The target is a DUF3024 domain-containing protein from Actinomycetota.

Target sequence: MAKIPDSTKASLHQRLSERARLRWPALSEIRMRYRAGFAYVDGVLADGQVLPLCRLRYADSARNWGFAIYRASHDDYEDSYLPTGVMGGPAEDALDTACGLYLNDPTVWT

The site spans strand residues such as I69, R71 and E78, loops at A72 to H74, S80 to V86 and N104, and helical residues including L101, Y102, P106 and W109.

The binder is an 80-residue minibinder with this starting sequence: SREEAERVDKELLELLLAASRYLRDGAKTSEQQARMEDFLIELFKLVAGFHRAKRRGESLSDIEAELEAMQRELAAAVAQ

Computed backbone of the complex, before any changes:
């Protein structure tokens, strides 16, 4: 599993922050955590609560990430599908998918 | 068939909206919320499977069976 380059980490955080600003105003901030080839995406709510959203798996491309959705019932991540029927894609699609669940906006799934 | 796919698409959307409404308005306890979040994760998988089967021209019978089961599961949760 390839390590995530520092420039890719910065680009990822910037892209997700911009997407959240435009589409997910309930989030005051996107917070990133990195471990090995995984990027963990958390949203921060206005009251400061941290909302785990999804995990992204790096596969040597900043444009296509493996997707796992956070599962609150188990406090873990489950590899899952984006609405298009694929298990990976642009980071913004992963953010939208997880926010559709945890911010309760089902239109992302249609 | 085209008619079958259109019906499944409509029913999946209706189920997704109903589940989302129940999570927002009906699920009062943390346990109810967690169970409904898991339900939505499984429903997401079904939606993705439907689109994949439709794209590949595969039978929708397994998709339809699971949709019916999930419709019953949500109805039971709402009735509580």
């Amino acid at each position: 599993m390839a390590k995530i380059p520092d420039s890719t980490k910065a680009s990822l955080h910037q892209r997700l922050s911009e997407r959240a600003r435009l589409r997910w105003p309930a989030l005051s901030e996107i917070r990133m955590r990195y471990r090995a080839g995984f990027a963990y995406v958390d949203g921060v709510l206005a009251d400061g609560q941290v909302l785990p959203l999804c995990r992204l798996r790096y596969a040597d491309s900043a444009r296509n990430w493996g997707f796992a959705i956070y599962r609150a019932s188990h406090d873990d991540y489950e590899d899952s599908y984006l609405p298009t029927g694929v298990m990976g894609g642009p980071a913004e699609d992963a953010l939208d998918t997880a926010c559709g669940l945890y911010l309760n906006d089902p239109t992302v799934w249609t | 068939s085209r008619e079958e796919a259109e019906r499944v698409d409509k029913e999946l959307l209706e189920l997704l909206l109903a589940a989302s409404r129940y999570l927002r308005d009906g699920a009062k306890t943390s346990e109810q919320q967690a169970r409904m979040e898991d339900f939505l994760i499984e429903l997401f998988k079904l939606v993705a499977g439907f689109h994949r089967a439709k794209r590949r021209g595969e039978s929708l019978s397994d998709i339809e069976a699971e949709l019916e089961a999930m419709q019953r599961e949500l109805a039971a949760a709402v009735a509580q």

Its helix 1 lies against target N104, P106 and W109, and helix 2 covers the rest of the site. Below, residues numbered 69 or higher are the target's, and lower numbers are the binder's. All structures and binding effects here are computed predictions, not experimental findings. Each step is compared with the working design, the best variant up to that point.

## Step 1: I41E and F44Y

With I41E and F44Y, predicted binding weakens sharply. Both original helix 2 residues rest on target I69 and L101, with I41 also touching R71 and F44 touching W109. The variant cannot be placed reliably. Added polarity may suit this hydrophobic patch poorly, but the step cannot separate the two substitutions, and neither is kept.

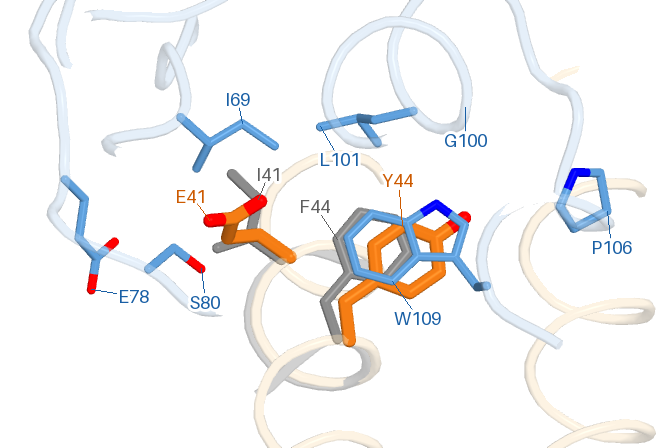
I41E and F44Y laid onto the earlier design's pose near target I69, L101 and W109, with old side chains gray, new ones orange and target residues blue. Here and below, any dashes link polar atoms that lie close in one sampled model; the text counts only contacts that most of the models share.

## Step 2: S20H and K45N

S20H and K45N in the binder are predicted to leave it on par with the working design. On helix 1, histidine keeps serine's hydrogen bonds to target N104 and adds packing against it. On helix 2, N45 trades a salt bridge with E78 for a hydrogen bond to S80. A gain and a loss may cancel, and the pair is set aside.

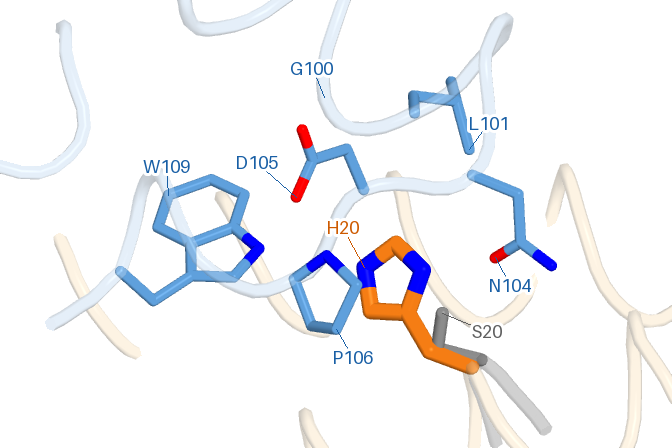
S20H beside target N104 and P106.

## Step 3: S20T

In a word, the prediction for S20T is neutral. Threonine loses the hydrogen bonds to target N104 but leans against it as well as P106, which may compensate. Serine stays.

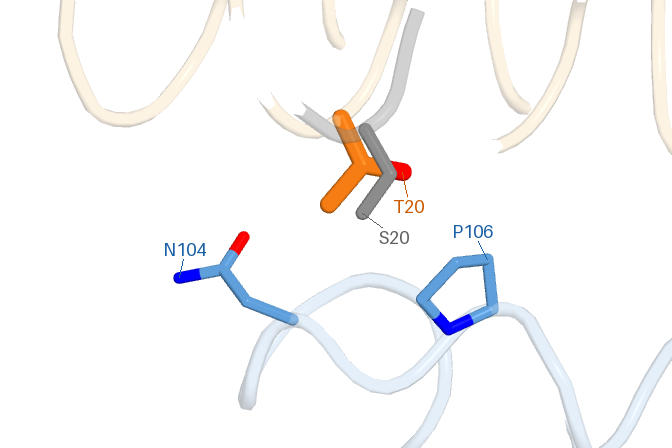
S20T with target N104 and P106.

## Step 4: A34Y

Much tighter binding is computed for A34Y. On helix 2, alanine reaches only target S73, whereas tyrosine lies against both A72 and S73. The larger side chain probably buries more of this loop. A34Y enters the working design.

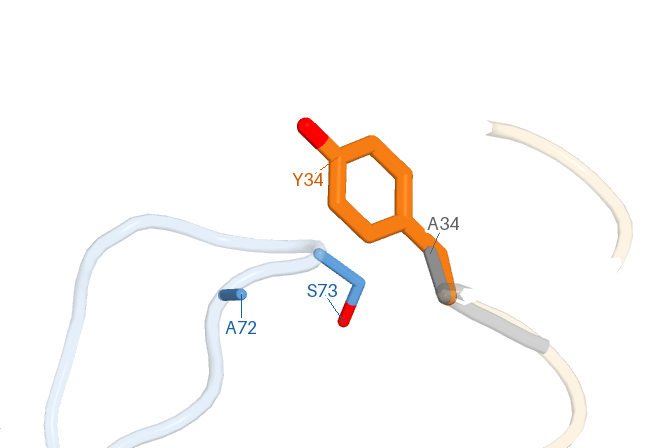
A34Y beside target A72 and S73.

## Step 5: S20Q

Binding-wise, the S20Q variant is predicted to be impaired. Glutamine still touches target P106, but its hydrogen bond goes to the G100 backbone instead of N104. Unlike threonine, it offers no packing on N104 in return, a plausible reason for the loss. It is dropped.

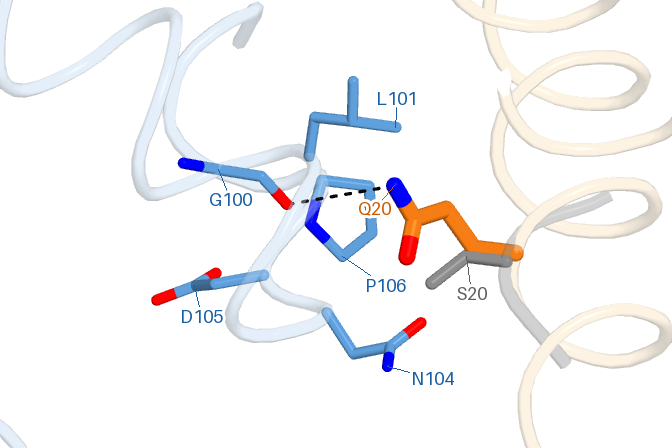
S20Q among target G100, N104 and P106.

## Step 6: Y34L

With Y34L, modelled binding holds steady. Leucine covers target A72 and S73 as tyrosine does, suggesting that bulk matters here more than a ring or hydroxyl. Y34 stays.

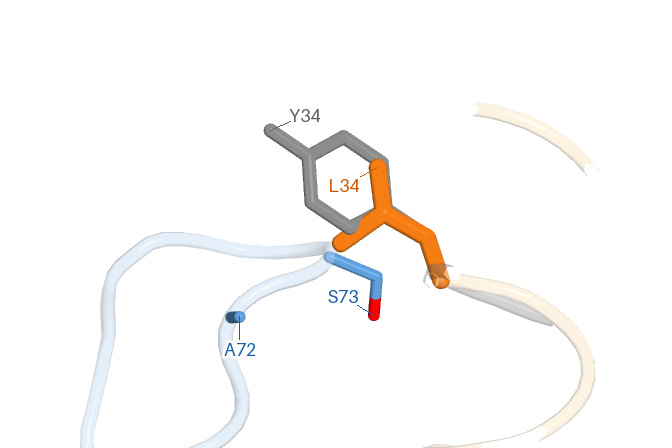
Y34L with target A72 and S73.

## Step 7: I41E and R55H

I41E and R55H are expected to give a far poorer binder than the working design. Originally, I41 sits on target I69, R71 and L101, while R55, further along helix 2, hydrogen-bonds to the T84 backbone. No dependable bound arrangement emerges for the variant. Suspicion falls on I41E, shared with step 1, but neither substitution is isolated and both are dropped.

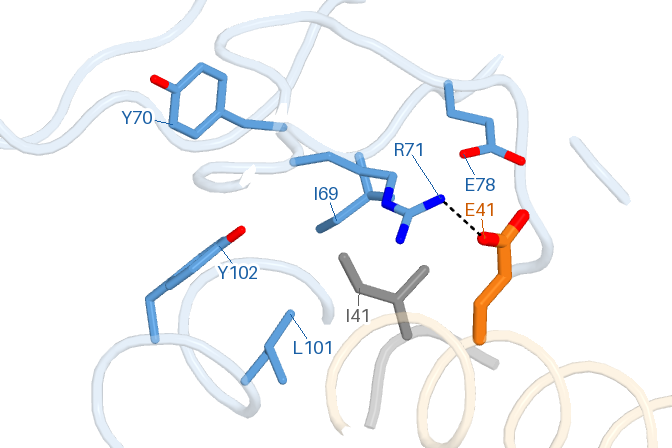
I41E near target I69, R71 and L101.

## Step 8: L16F

In short, the prediction for L16F is far worse. In the working design this helix 1 leucine only grazes target P106 and W109, while phenylalanine settles against W109. The contacts do not explain the loss, though the rigid ring may be hard to accommodate. L16 stays.

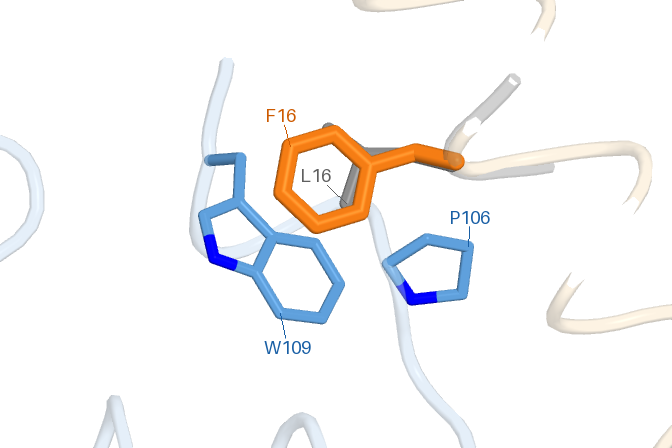
L16F beside target P106 and W109.

## Step 9: E37I and F44Y

Essentially unaltered binding is computed for E37I with F44Y. On helix 2, I37 touches target L101 and Y102 just as glutamate does. Y44 extends its packing from L101 and W109 to I69 and T97, and hydrogen-bonds to W109 and the L101 backbone. Tyrosine thus appears tolerated in this pairing, but there is no net gain and neither substitution is kept.

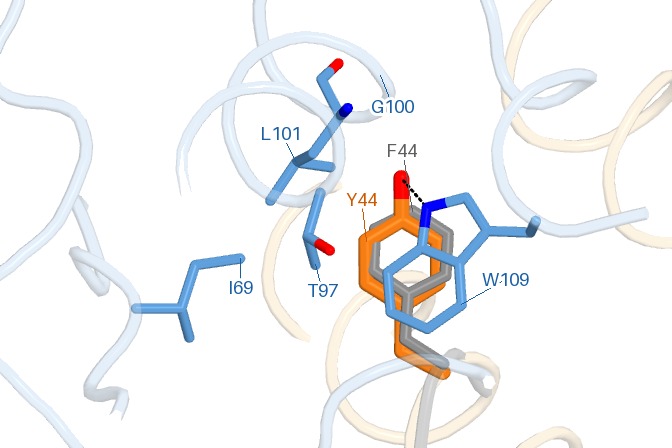
F44Y among target I69, T97, L101 and W109.

## Step 10: Y34H

In predicted binding, the Y34H variant is unchanged. Histidine also spans target A72 and S73, so the loop seems to accept polar and hydrophobic side chains alike if they reach far enough. Y34 remains.

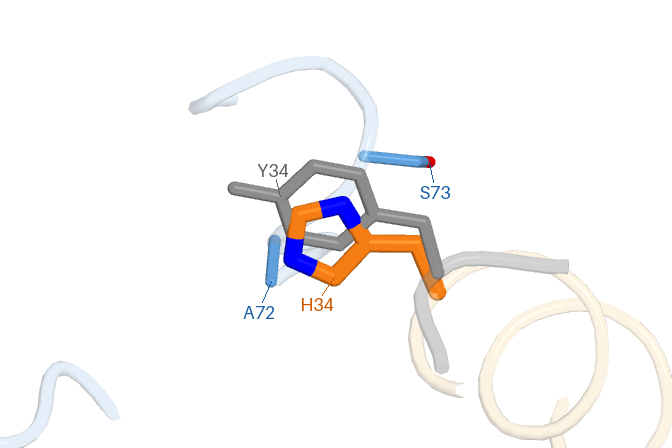
Y34H next to target A72 and S73.

## Step 11: L40K

With L40K, predicted binding weakens. Lysine keeps this helix 2 position's contact with target L101 and adds a hydrogen bond to N104. Partly burying a charge beside L101 probably costs more than that bond returns. L40 stays.

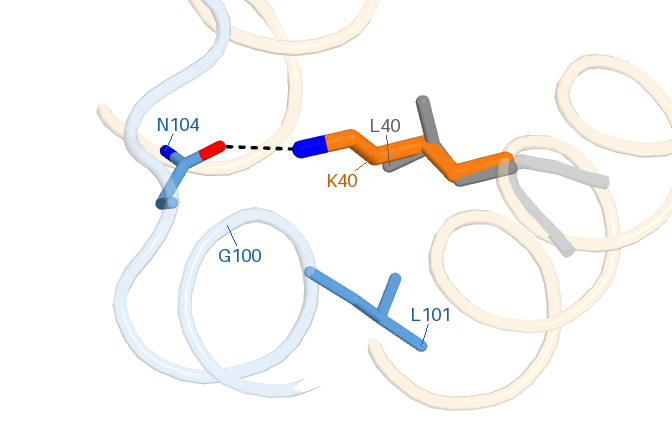
L40K near target G100, L101 and N104.

## Step 12: I41E

I41E alone is predicted to make a much poorer binder than the working design. Without isoleucine against target I69, R71 and L101, the binder again has no reliable placement. This substitution could therefore account for steps 1 and 7. A carboxylate likely cannot afford to shed its water between I69 and L101, even with R71 nearby. I41 stays.

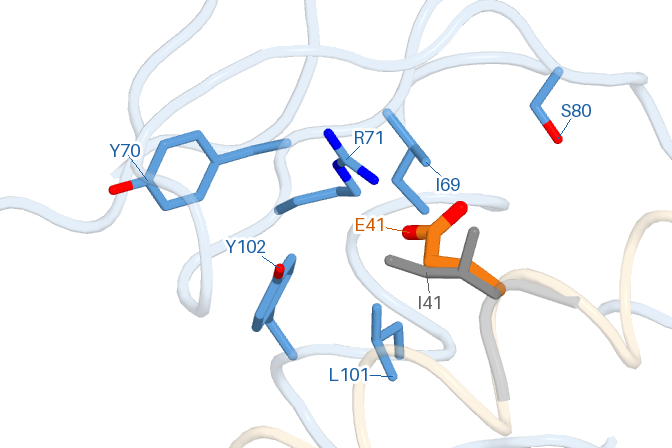
I41E laid onto the earlier design's pose near target I69, R71 and L101.

## Step 13: L23I

Summed up in a word, the modelled effect of L23I is neutral. This helix 1 leucine only brushes target L101 and N104. Isoleucine rests more firmly on N104, apparently to little benefit, and is not carried forward.

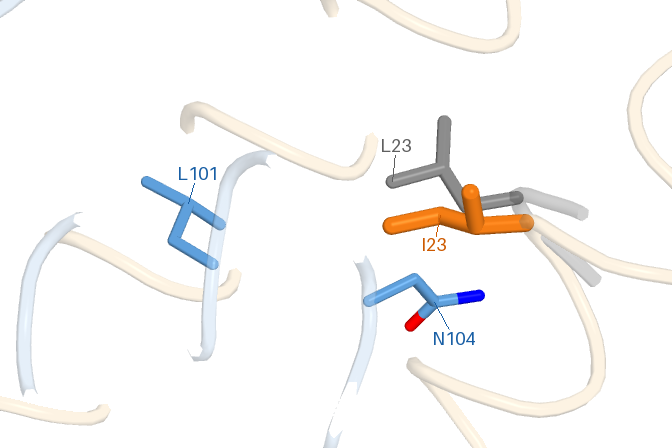
L23I with target L101 and N104.

## Step 14: L23F and H51F

Much weaker binding is computed for L23F with H51F. F23 skims target L101 and loses leucine's faint touch on N104. On helix 2, F51 is as marginal against P83 and W109 as histidine is. Such slight contacts explain neither the loss nor which substitution causes it. Both are dropped.

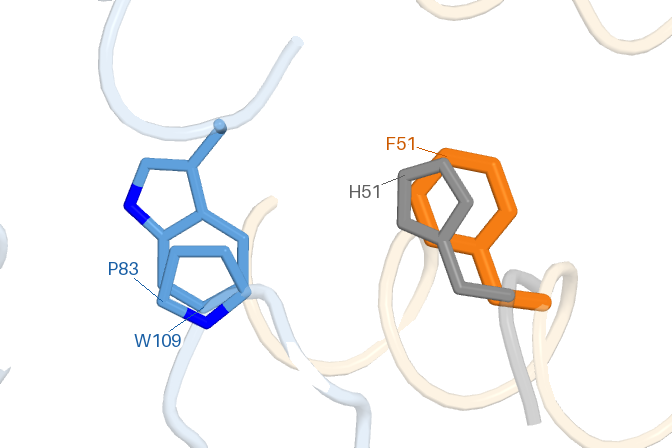
H51F near target P83 and W109.

## Step 15: E37R and A48K

Binding-wise, the variant with E37R and A48K is predicted to be severely impaired. R37 still touches target L101 and Y102. K48 reaches beyond alanine's partner Y81 to P83 and G85, hydrogen-bonding to the P83 backbone. Meanwhile, binder I41 loses contact with I69, F44 with L101, and V47 with W109. One or both long side chains may lever helix 2 off the hydrophobic patch, and neither is kept.

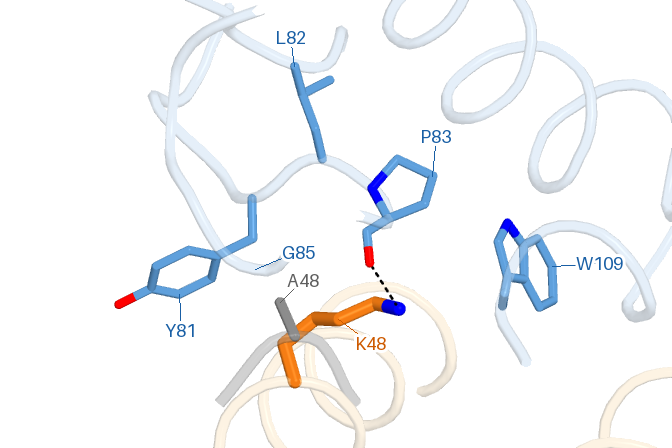
A48K among target Y81, P83 and G85.

## Step 16: S20H

With S20H alone, predicted binding improves. Histidine keeps the hydrogen bond to target N104 and the P106 contact, and adds packing and a backbone hydrogen bond with N104. Elsewhere, binder L16, F44 and A48 gain packing, although R52 loses its bond to the G85 backbone. Fuller engagement of N104 probably helps, and K45N may have masked this in step 2. S20H joins A34Y in the working design.

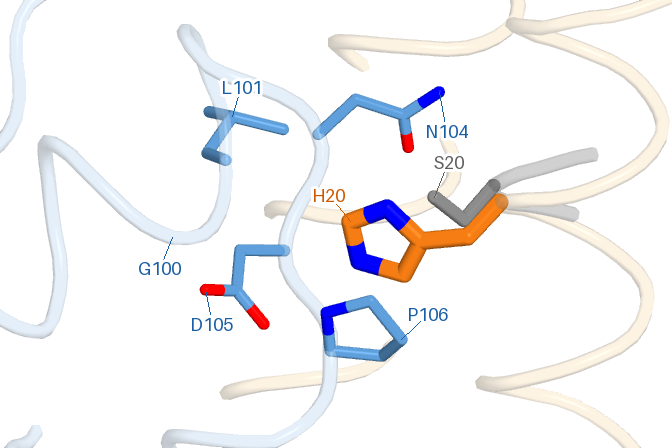
S20H with target N104, D105 and P106.

## Step 17: V47I and H51R

V47I and H51R are expected to give a better binder than the working design. On helix 2, I47 keeps valine's contact with target W109 using a slightly larger side chain. Where H51 hardly reaches P83, arginine hydrogen-bonds to the backbones of P83 and W109. Binder R52 and R55 also regain bonds to the G85 and T84 backbones. Arginine's length and hydrogen-bond donors plausibly suit exposed carbonyls, but the credit belongs to the pair, and both are kept.

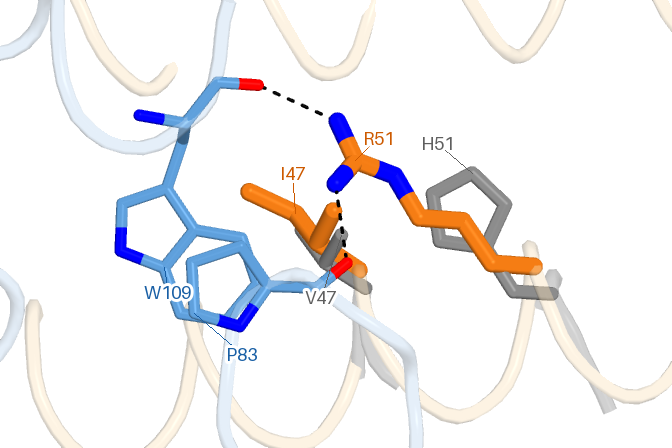
H51R and V47I beside target P83 and W109.

## Step 18: Q32E

Unaltered binding is computed for Q32E. Neither side chain makes lasting contact with the target from this helix 2 position, so the added charge probably matters little. Q32 stays.

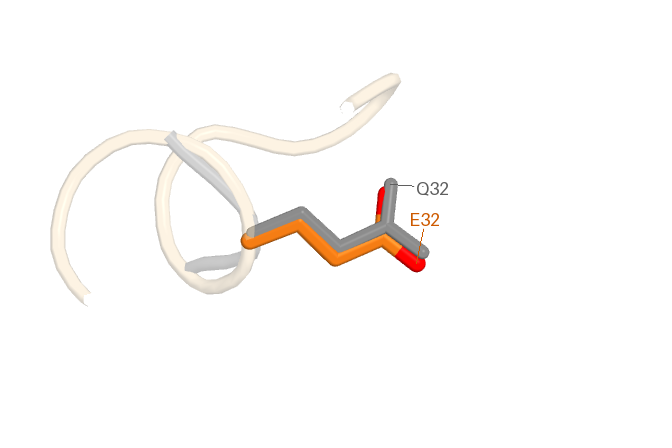
Q32E, with no target residue close enough to be drawn.

## Step 19: R55Y

In modelled binding, the R55Y variant is unchanged. Tyrosine gives up arginine's hydrogen bond to the target T84 backbone and finds no stable replacement, suggesting that this bond is dispensable. R55 stays.

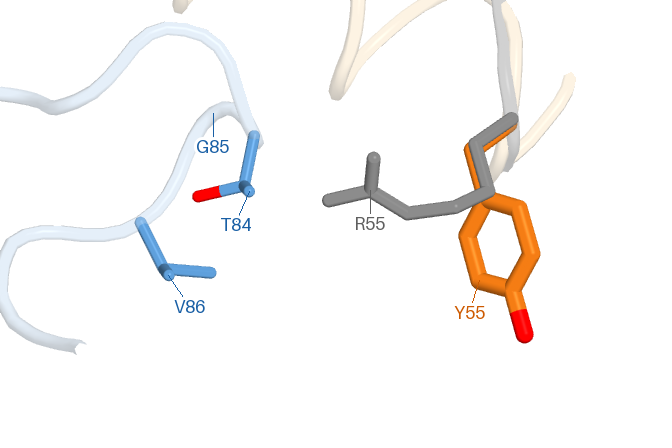
R55Y near target T84, G85 and V86.

## The resulting design

The best design overall comes from step 17. It carries S20H, A34Y, V47I and H51R, and is predicted to bind far better than the start, with a confidently modelled interface.

Final sequence: SREEAERVDKELLELLLAAHRYLRDGAKTSEQQYRMEDFLIELFKLIAGFRRAKRRGESLSDIEAELEAMQRELAAAVAQ

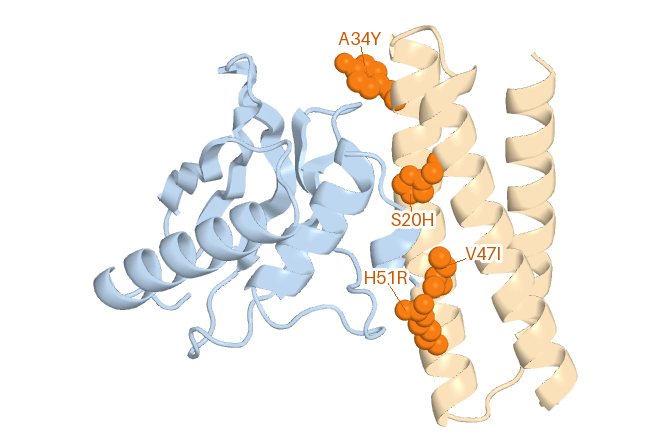
The whole final complex, with the target pale blue, the binder pale orange and side chains that differ from the start as orange spheres.

## What this target wants

The predictions favor a hydrophobic center on helix 2, with binder L40, I41, F44 and I47 covering target I69, L101 and W109. Around it, they favor a side chain larger than alanine at position 34 to span A72 and S73, where tyrosine, leucine and histidine do about equally well. Position 20 should engage N104, and histidine does best of those tried. Arginine at 51, paired with isoleucine at 47, is favored for reaching the target backbone at P83 and W109. The K45 salt bridge to E78 may be worth keeping, while positions 32 and 55 tolerate the substitutions tried.

The predictions disfavor charge in the hydrophobic center, above all glutamate at 41 and also lysine at 40. They likewise count against phenylalanine at 16, glutamine at 20, and the pairs L23F with H51F and E37R with A48K. Several of these variants gain a hydrogen bond and still fare worse, so a new polar contact appears useful only when it leaves the hydrophobic center intact and its neighbors engaged.